Student: The target is a YCII-related domain-containing protein from Actinomycetes, possibly just one domain of it, with this sequence: MTAPSLPHNDTVFVLTVTYNAPLKRVDELLQAHRDWLDSHFSSGLFLASGPRVPRTGGVILARAADRADVEALILTDPFVLGGVAYYDIVQFHPTRGPFAEPLVTGATVEQA

The starting binder is a nanobody: QVQLVESGGGLVQAGGSLRLSCAASGRGVTILMTGWFRQAPGKERDIVAAIIKRDGSTYYADSVKGRFTISRDNAKNTVYLQMNSLKPEDTAVYYCNAYYVGEDRTPIRNSWGQGTQVTVSS

The two are predicted to dock like this:
Amino acid sequence: MTAPSLPHNDTVFVLTVTYNAPLKRVDELLQAHRDWLDSHFSSGLFLASGPRVPRTGGVILARAADRADVEALILTDPFVLGGVAYYDIVQFHPTRGPFAEPLVTGATVEQA
Amino acid sequence: QVQLVESGGGLVQAGGSLRLSCAASGRGVTILMTGWFRQAPGKERDIVAAIIKRDGSTYYADSVKGRFTISRDNAKNTVYLQMNSLKPEDTAVYYCNAYYVGEDRTPIRNSWGQGTQVTVSS
């Protein structure tokens, strides 16, 4: 486990993305959005993401200490800059379950 | 809920200038970002410029960099788009969009204005 030395004071943010434009417009921005996601996976700020079922948007899991930083980050999403989506934010402390500790430590799975 | 009212559009000769205003109102809301978009006939709505309230940082589409300036007057809750060196290809309906939160800051929502026409004659 190569987790950061941060304490368990970080919280997890469930970011629900909802499309409010035709899927054709969303698809035109999709690669830029994925590149944006990848940069934040690389930094460890984003833990996981995926499309909603049915495809009405997406969900991103993020770990951070400061809600304001997450809000600022959302505004740089190409979907937001392109006017094709909006966000809902739920912040919680994971305290139960096999993933509660990994979620707050920011640990990532090392890939071969 | 945020209400956005654009103004300042009109007819101008190529090379001229216009200043668009986006006045925002709404009870119990905090605006996080305001952006200008434009839609030419037969085209999709595209971003022009945006300004973030927290740090004042700005974004510009490549086609308007150096010619357009976005700014904010917090006292009037108004965002401006100064458009200089206008070209016929800048002709479009310009829309204001704001991302905002309510008192609980949980949902981030957006709202669109009704649009203001800008026509640049050659």

How does it sit?

Tutor: All structures and binding effects here are computed, not measured. Numbering runs sequentially along each chain, rather than by an antibody scheme. The nanobody's CDR3 lies along a target strand, with T106 and I108 pairing backbone to backbone with target I89 and Y87. Binder R105 and R109 form salt bridges to target E71 and D88. Binder L32, M33, I52 and Y99 gather around target L75, on a helix, while the framework reaches target R25, L81 and G83.

Student: What does the mutation E103A do?

Tutor: Predicted affinity is essentially unchanged. Neither glutamate nor alanine at this CDR3 position touches the target consistently, so the charge seems dispensable. We keep the starting design.

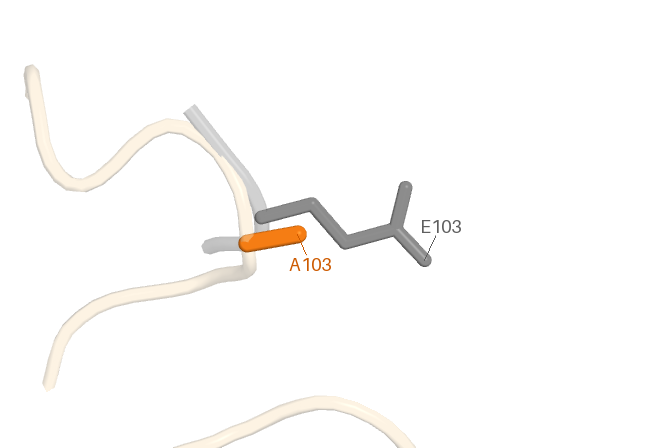
E103A, with no target residue near enough to draw; close-ups show old side chains in gray, new ones in orange and target residues in blue. Dashes in these pictures mark polar contacts in a single prediction; the text follows the consensus of the predictions, so the two can differ.

Student: And L32F+M33L+Y99N?

Tutor: The calculation disfavors it, and no reliable pose emerges. All three original residues lean on target L75, and Y99 also hydrogen bonds to the backbone of target A85. Reshaping that hydrophobic cluster while adding a polar asparagine may spoil the fit, but no single mutation can be blamed.

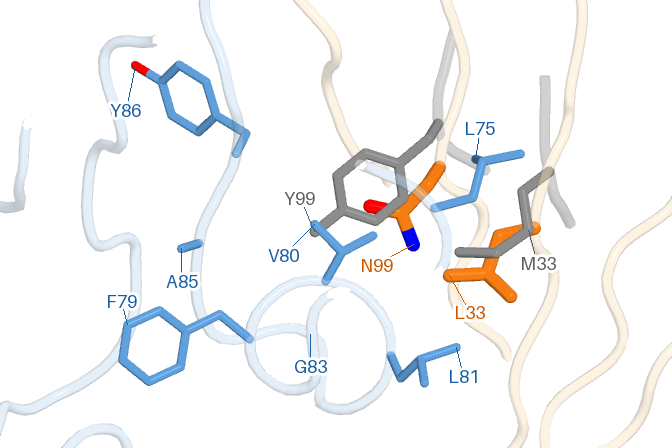
Y99N and M33L, with target L75, V80, L81 and A85.

Student: What about I52F+R54W+I108L?

Tutor: Predicted affinity decreases, and the placement is uncertain. In CDR2, I52 touches target L75 and R54 pairs with target D69; in CDR3, I108 nestles against target I74, Y87 and I89. Added aromatic bulk, lost charge or leucine's different branching could each contribute.

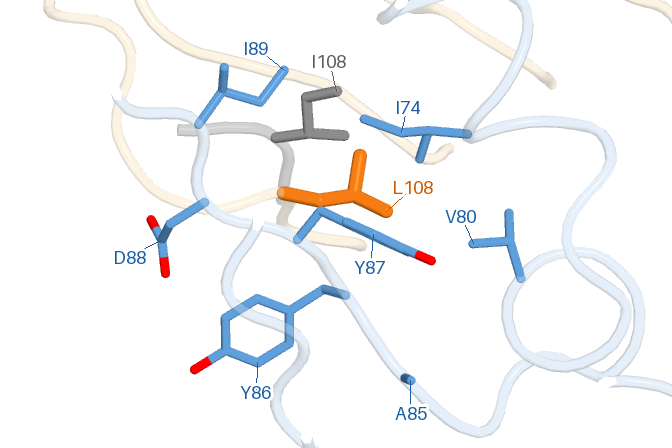
I108L laid onto the earlier design's pose, with target I74, Y87 and I89.

Student: How does R105Q fare alone?

Tutor: It is disfavored by the calculation, with no trustworthy pose. Binder R105 makes a backbone hydrogen bond to target R67 and a salt bridge to target E71. Neutral glutamine cannot form that bridge, which plausibly outweighs any relief of repulsion from target R67.

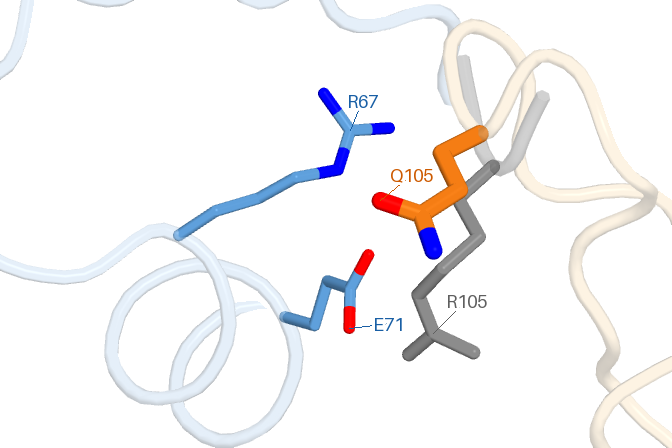
R105Q, with target R67 and E71.

Student: What happens with Y99L?

Tutor: Predicted affinity stays about level, so it is not adopted. Leucine keeps target L75 but gives up tyrosine's contacts with target V80, A85 and Y86. Further along CDR3, T106 loses its backbone pairing with target I89, though it still hydrogen bonds there, and P107 settles against target D88. Such rearrangements may compensate.

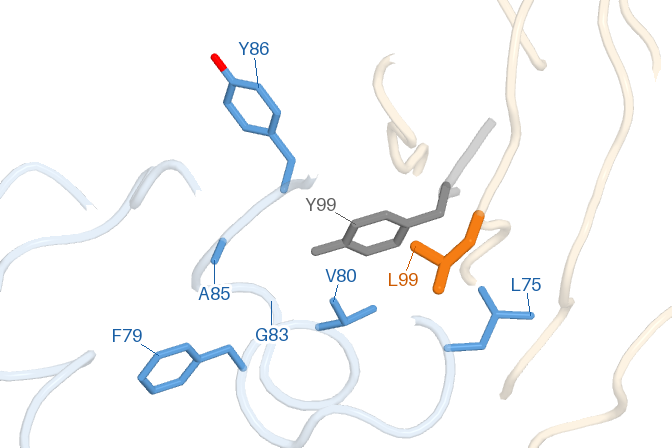
Y99L, with target L75, V80, A85 and Y86.

Student: And T106Y+N110L?

Tutor: The calculation disfavors this pair and cannot place it with confidence. Leucine cannot reproduce binder N110's side-chain hydrogen bond to target N20, and a bulky tyrosine might disturb the pairing of binder T106 with target I89.

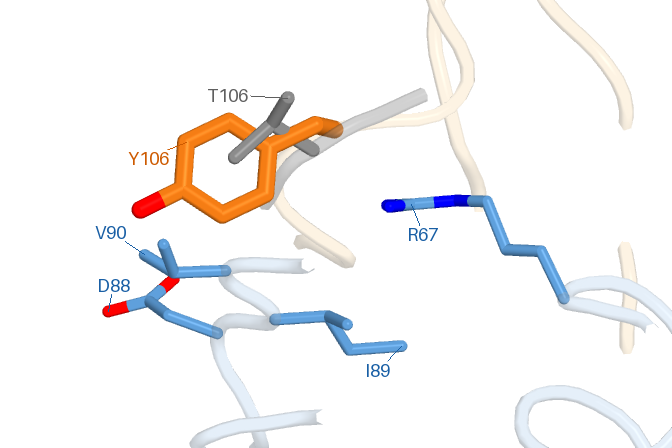
T106Y, with target R67, D88, I89 and V90.

Student: What comes of R105E+I108A+N110Q?

Tutor: Predicted affinity drops, without a dependable pose. The variant puts a negative charge where arginine paired with target E71, trims the side chain lying against target I74 and I89, and lengthens the partner of target N20. Any of these could hurt.

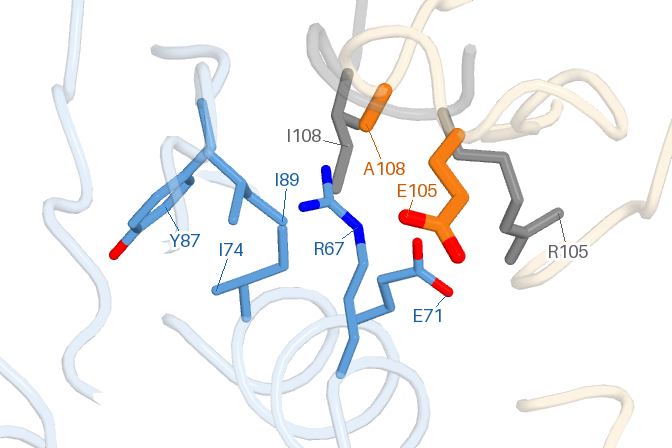
I108A and R105E, with target R67, E71, I74, Y87 and I89.

Student: How about L32F+R54Q?

Tutor: This variant is disfavored by the calculation, and its position is unresolved. Phenylalanine may crowd target L75, where leucine rested. Glutamine removes the charge of binder R54, which contacted target A68, D69 and A72. The two effects cannot be separated.

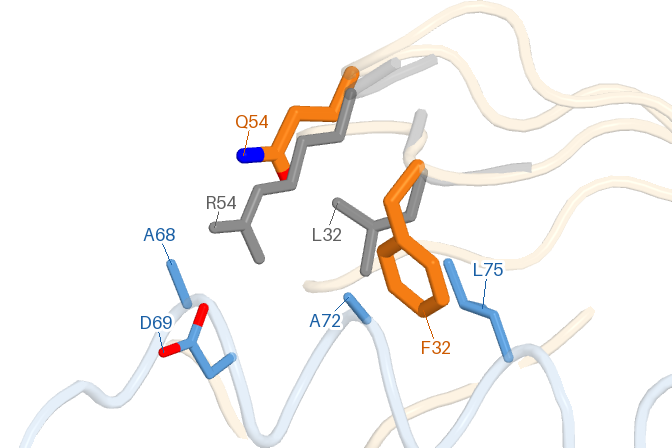
R54Q and L32F laid onto the earlier design's pose, with target A68, D69, A72 and L75.

Student: What does L32A+K53L+P107T give?

Tutor: Predicted affinity increases, making this the best design so far, and all three mutations carry forward. Alanine still reaches target L75, position 53 stays off the interface, and threonine, like proline, only grazes target Y87 and D88.

The differences lie mostly elsewhere. Binder V101 now meets target E71, R109 hydrogen bonds to the backbone of target Y87, and R105 no longer sits close to the like charge of target R67. Binder R54 loses its bridge to target D69, and F37 leaves target L81. A slight reseating may explain the gain, but no one mutation earns the credit.

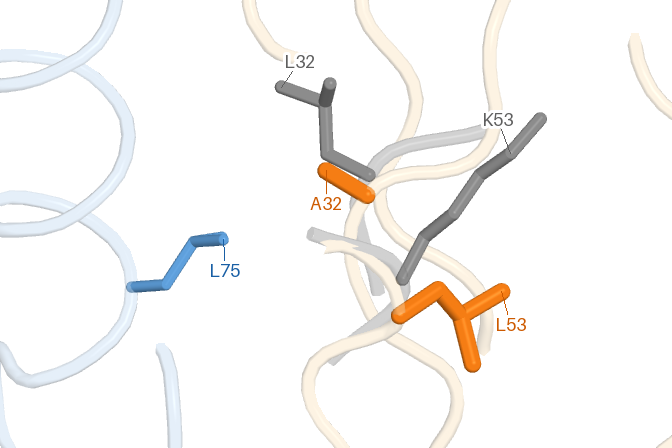
L32A and K53L, with target L75.

Student: From there, what about Y99F+T106N+R109D?

Tutor: The calculation strongly disfavors it and finds no convincing pose. Binder Y99 now hydrogen bonds to the backbone of target V80 and A85, and phenylalanine lacks its hydroxyl. Aspartate replaces the arginine paired with target D88, inviting repulsion, while asparagine alters the residue paired with target I89.

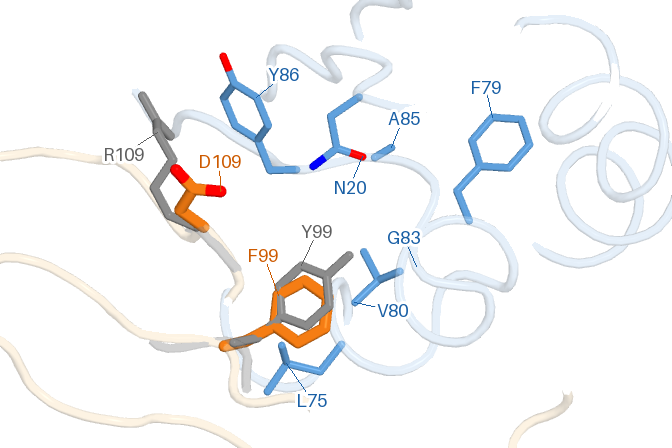
Y99F and R109D, with target N20, V80, A85 and Y86.

Student: And A32M+Y99F+T107S?

Tutor: Predicted affinity decreases. Methionine touches target E71 as well as L75, and serine hydrogen bonds to target D88. But phenylalanine, though still against target V80, loses tyrosine's hydrogen bonds; binder V101 leaves target E71; and binder R109 trades its bond to the target Y87 backbone for one to Y86. The additions apparently fail to cover the losses.

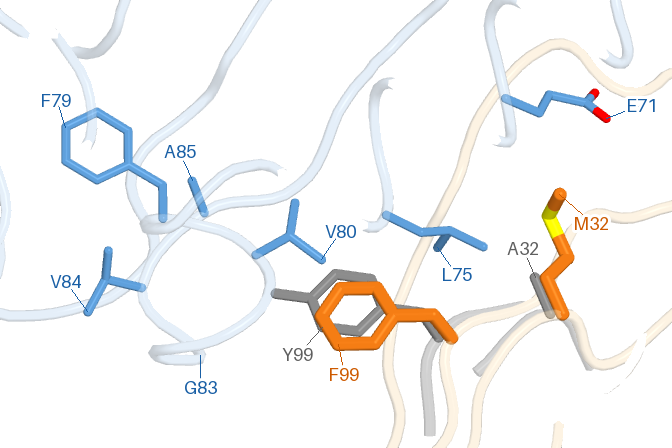
Y99F and A32M, with target E71, L75, V80 and A85.

Student: How does A50N+Y99F do?

Tutor: It is heavily disfavored by the calculation, with no reliable placement. The hydroxyl facing the target's V80 and A85 backbone goes again. A50, in CDR2, has no lasting target contact, but a larger polar residue might upset the nanobody's own packing.

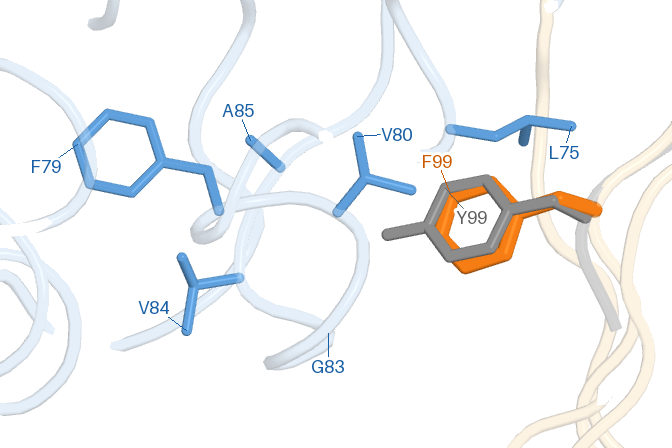
Y99F, with target L75, F79, V80 and A85.

Student: What about T34I?

Tutor: Predicted affinity increases greatly, so T34I joins the best design so far. Neither residue at this CDR1 position steadily touches the target. Elsewhere, binder Y59 comes against target L81 as M33 leaves it, and Y99 gains target G83. Isoleucine is branched like threonine but nonpolar, and may pack better inside the nanobody and reposition the loops. That is an inference; the contacts alone hardly explain so large a gain.

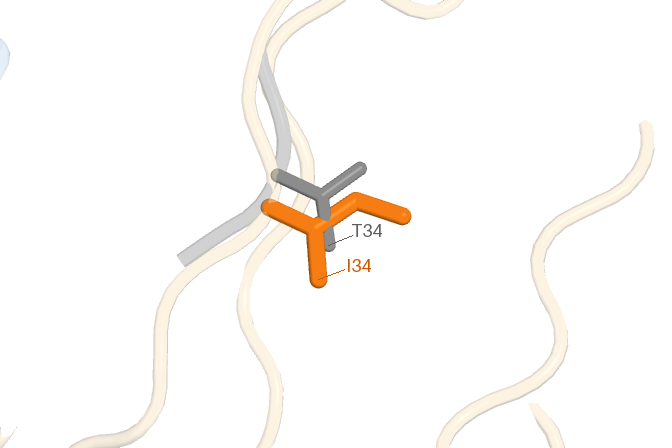
T34I, with no target residue near enough to draw.

Student: And Y59F+R105S+R109E?

Tutor: Predicted affinity falls steeply, and the pose is uncertain. Both arginines that bridge to target E71 and D88 disappear, with glutamate bringing a like charge toward the latter. That seems likelier to matter than the hydroxyl removed from binder Y59, beside target L81, though this variant cannot prove it.

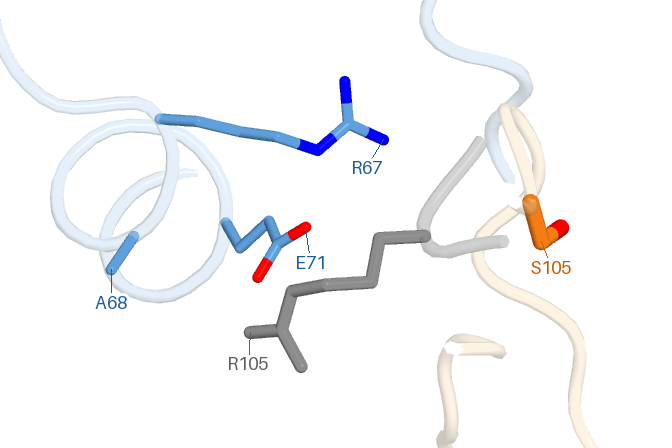
R105S, with target R67, A68 and E71.

Student: What happens with I52T+G102N?

Tutor: The calculation favors it, and both mutations enter the best design so far. Threonine only brushes target L75, as isoleucine does by this stage, and neither residue at binder position 102 holds a target contact. Framework E44 regains contact with target R25. These small shifts leave the gain largely unexplained.

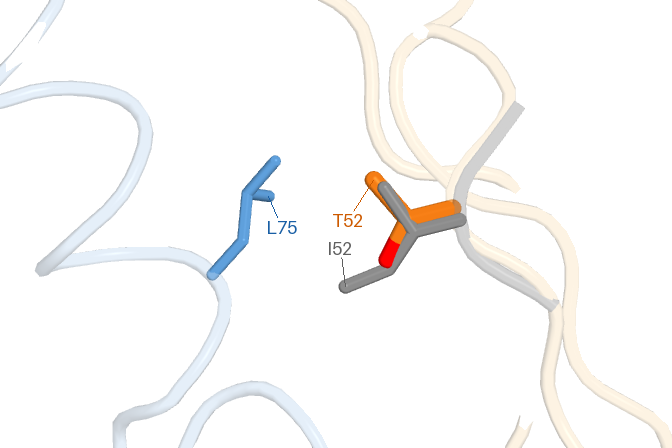
I52T, with target L75.

Student: How does R105K compare?

Tutor: Predicted affinity decreases sharply. Lysine keeps the backbone hydrogen bond to target R67 but loses the salt bridge to target E71. Binder M33 also shifts from target V80 to L75, and Y99 leaves target G83. Taken with R105Q, this suggests that charge alone is insufficient, and that arginine's reach and broad guanidinium group matter.

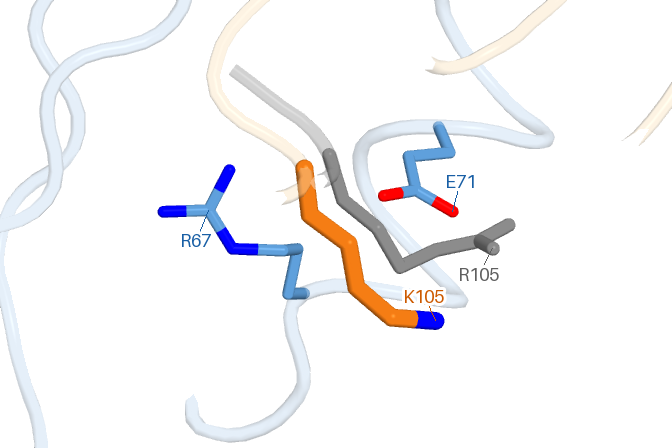
R105K, with target R67 and E71.

Student: What about Y59V+N97Q+Y99I?

Tutor: The calculation disfavors it by a wide margin. Valine no longer reaches target L81. Isoleucine retains target V80 but loses tyrosine's hydrogen bonds and its contact with target G83, which position 97 only skims either way. Binder M33 also leaves target V80. Since Y99L was tolerated in the starting design, I would not blame position 99 alone.

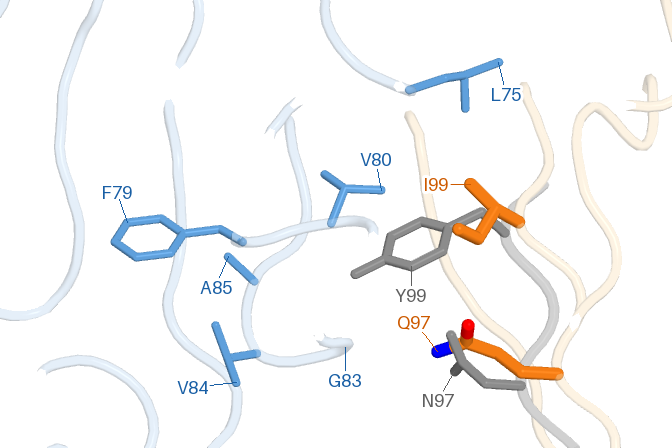
Y99I and N97Q, with target L75, V80, G83 and A85.

Student: And R109K?

Tutor: Predicted affinity barely moves, and arginine stays. Lysine still lies against target Y86 but loses the salt bridge to D88 and the hydrogen bond to the Y87 backbone. Binder T107 gains contact with target D88, perhaps compensating. This salt bridge appears more expendable than the one from binder R105.

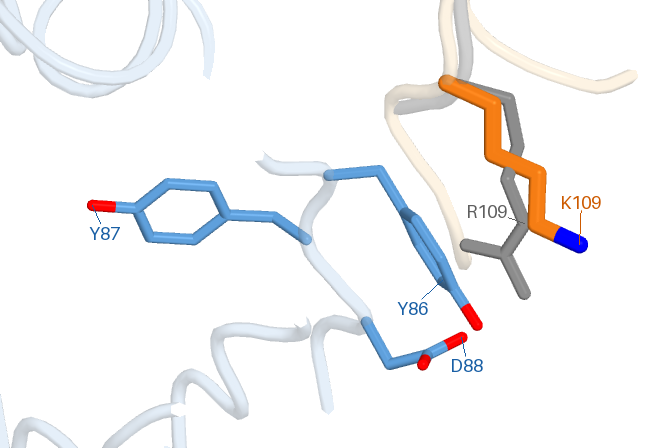
R109K, with target Y86, Y87 and D88.

Student: What does A32V+T106I+N110Y do?

Tutor: It is strongly disfavored by the calculation. Valine keeps target L75; isoleucine preserves the backbone pairing and adds packing on target R67 and I89; tyrosine hydrogen bonds to target N20 and the G83 backbone. However, binder Y99 loses target G83 and its bond to A85, and M33 slides from target V80 to L75. The extra bulk may displace better contacts.

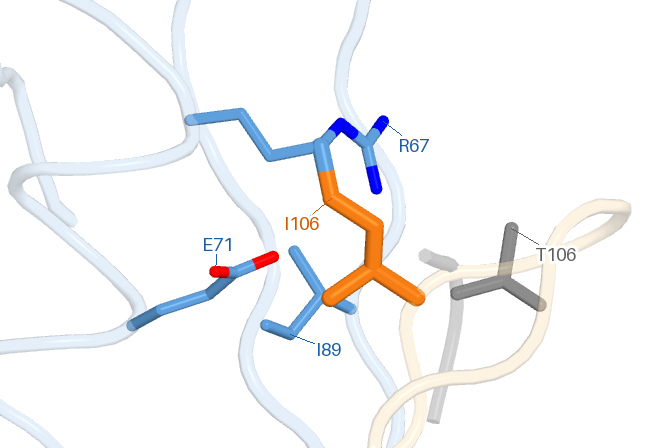
T106I, with target R67, E71 and I89.

Student: Which design is best overall?

Tutor: The one carrying L32A+T34I+I52T+K53L+G102N+P107T. Its predicted affinity is far above the start's, and its interface is modelled with confidence: QVQLVESGGGLVQAGGSLRLSCAASGRGVTIAMIGWFRQAPGKERDIVAAITLRDGSTYYADSVKGRFTISRDNAKNTVYLQMNSLKPEDTAVYYCNAYYVNEDRTTIRNSWGQGTQVTVSS

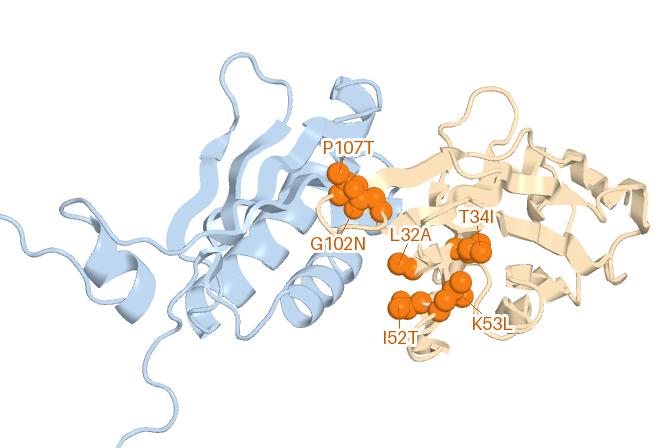
The whole final complex, with the target pale blue, the binder pale orange and side chains that differ from the start as orange spheres.

Student: So what does this target want from a binder?

Tutor: The predictions favor a CDR3 paired along the target's strand, with binder T106 against I89 and the hydrophobic I108 against Y87, I74 and I89. They favor arginine at binder 105 for target E71, while 109, beside target Y86 and D88, accepts arginine or lysine. Binder Y99 suits the backbone of target V80 and A85, although leucine was tolerated early, and binder N110 supplies a polar partner for target N20.

Binder A32, M33 and Y59 cover the hydrophobic L75, V80 and L81 of the target, with the framework extending to its K24, R25, G82 and G83. Away from direct contact, isoleucine is clearly preferred over threonine at binder 34.

The predictions argue against replacing binder R105. More tentatively, since these changes came only in combinations, they discourage acidic residues at binder 109, phenylalanine at 99, and extra bulk at 32, 106 or 110.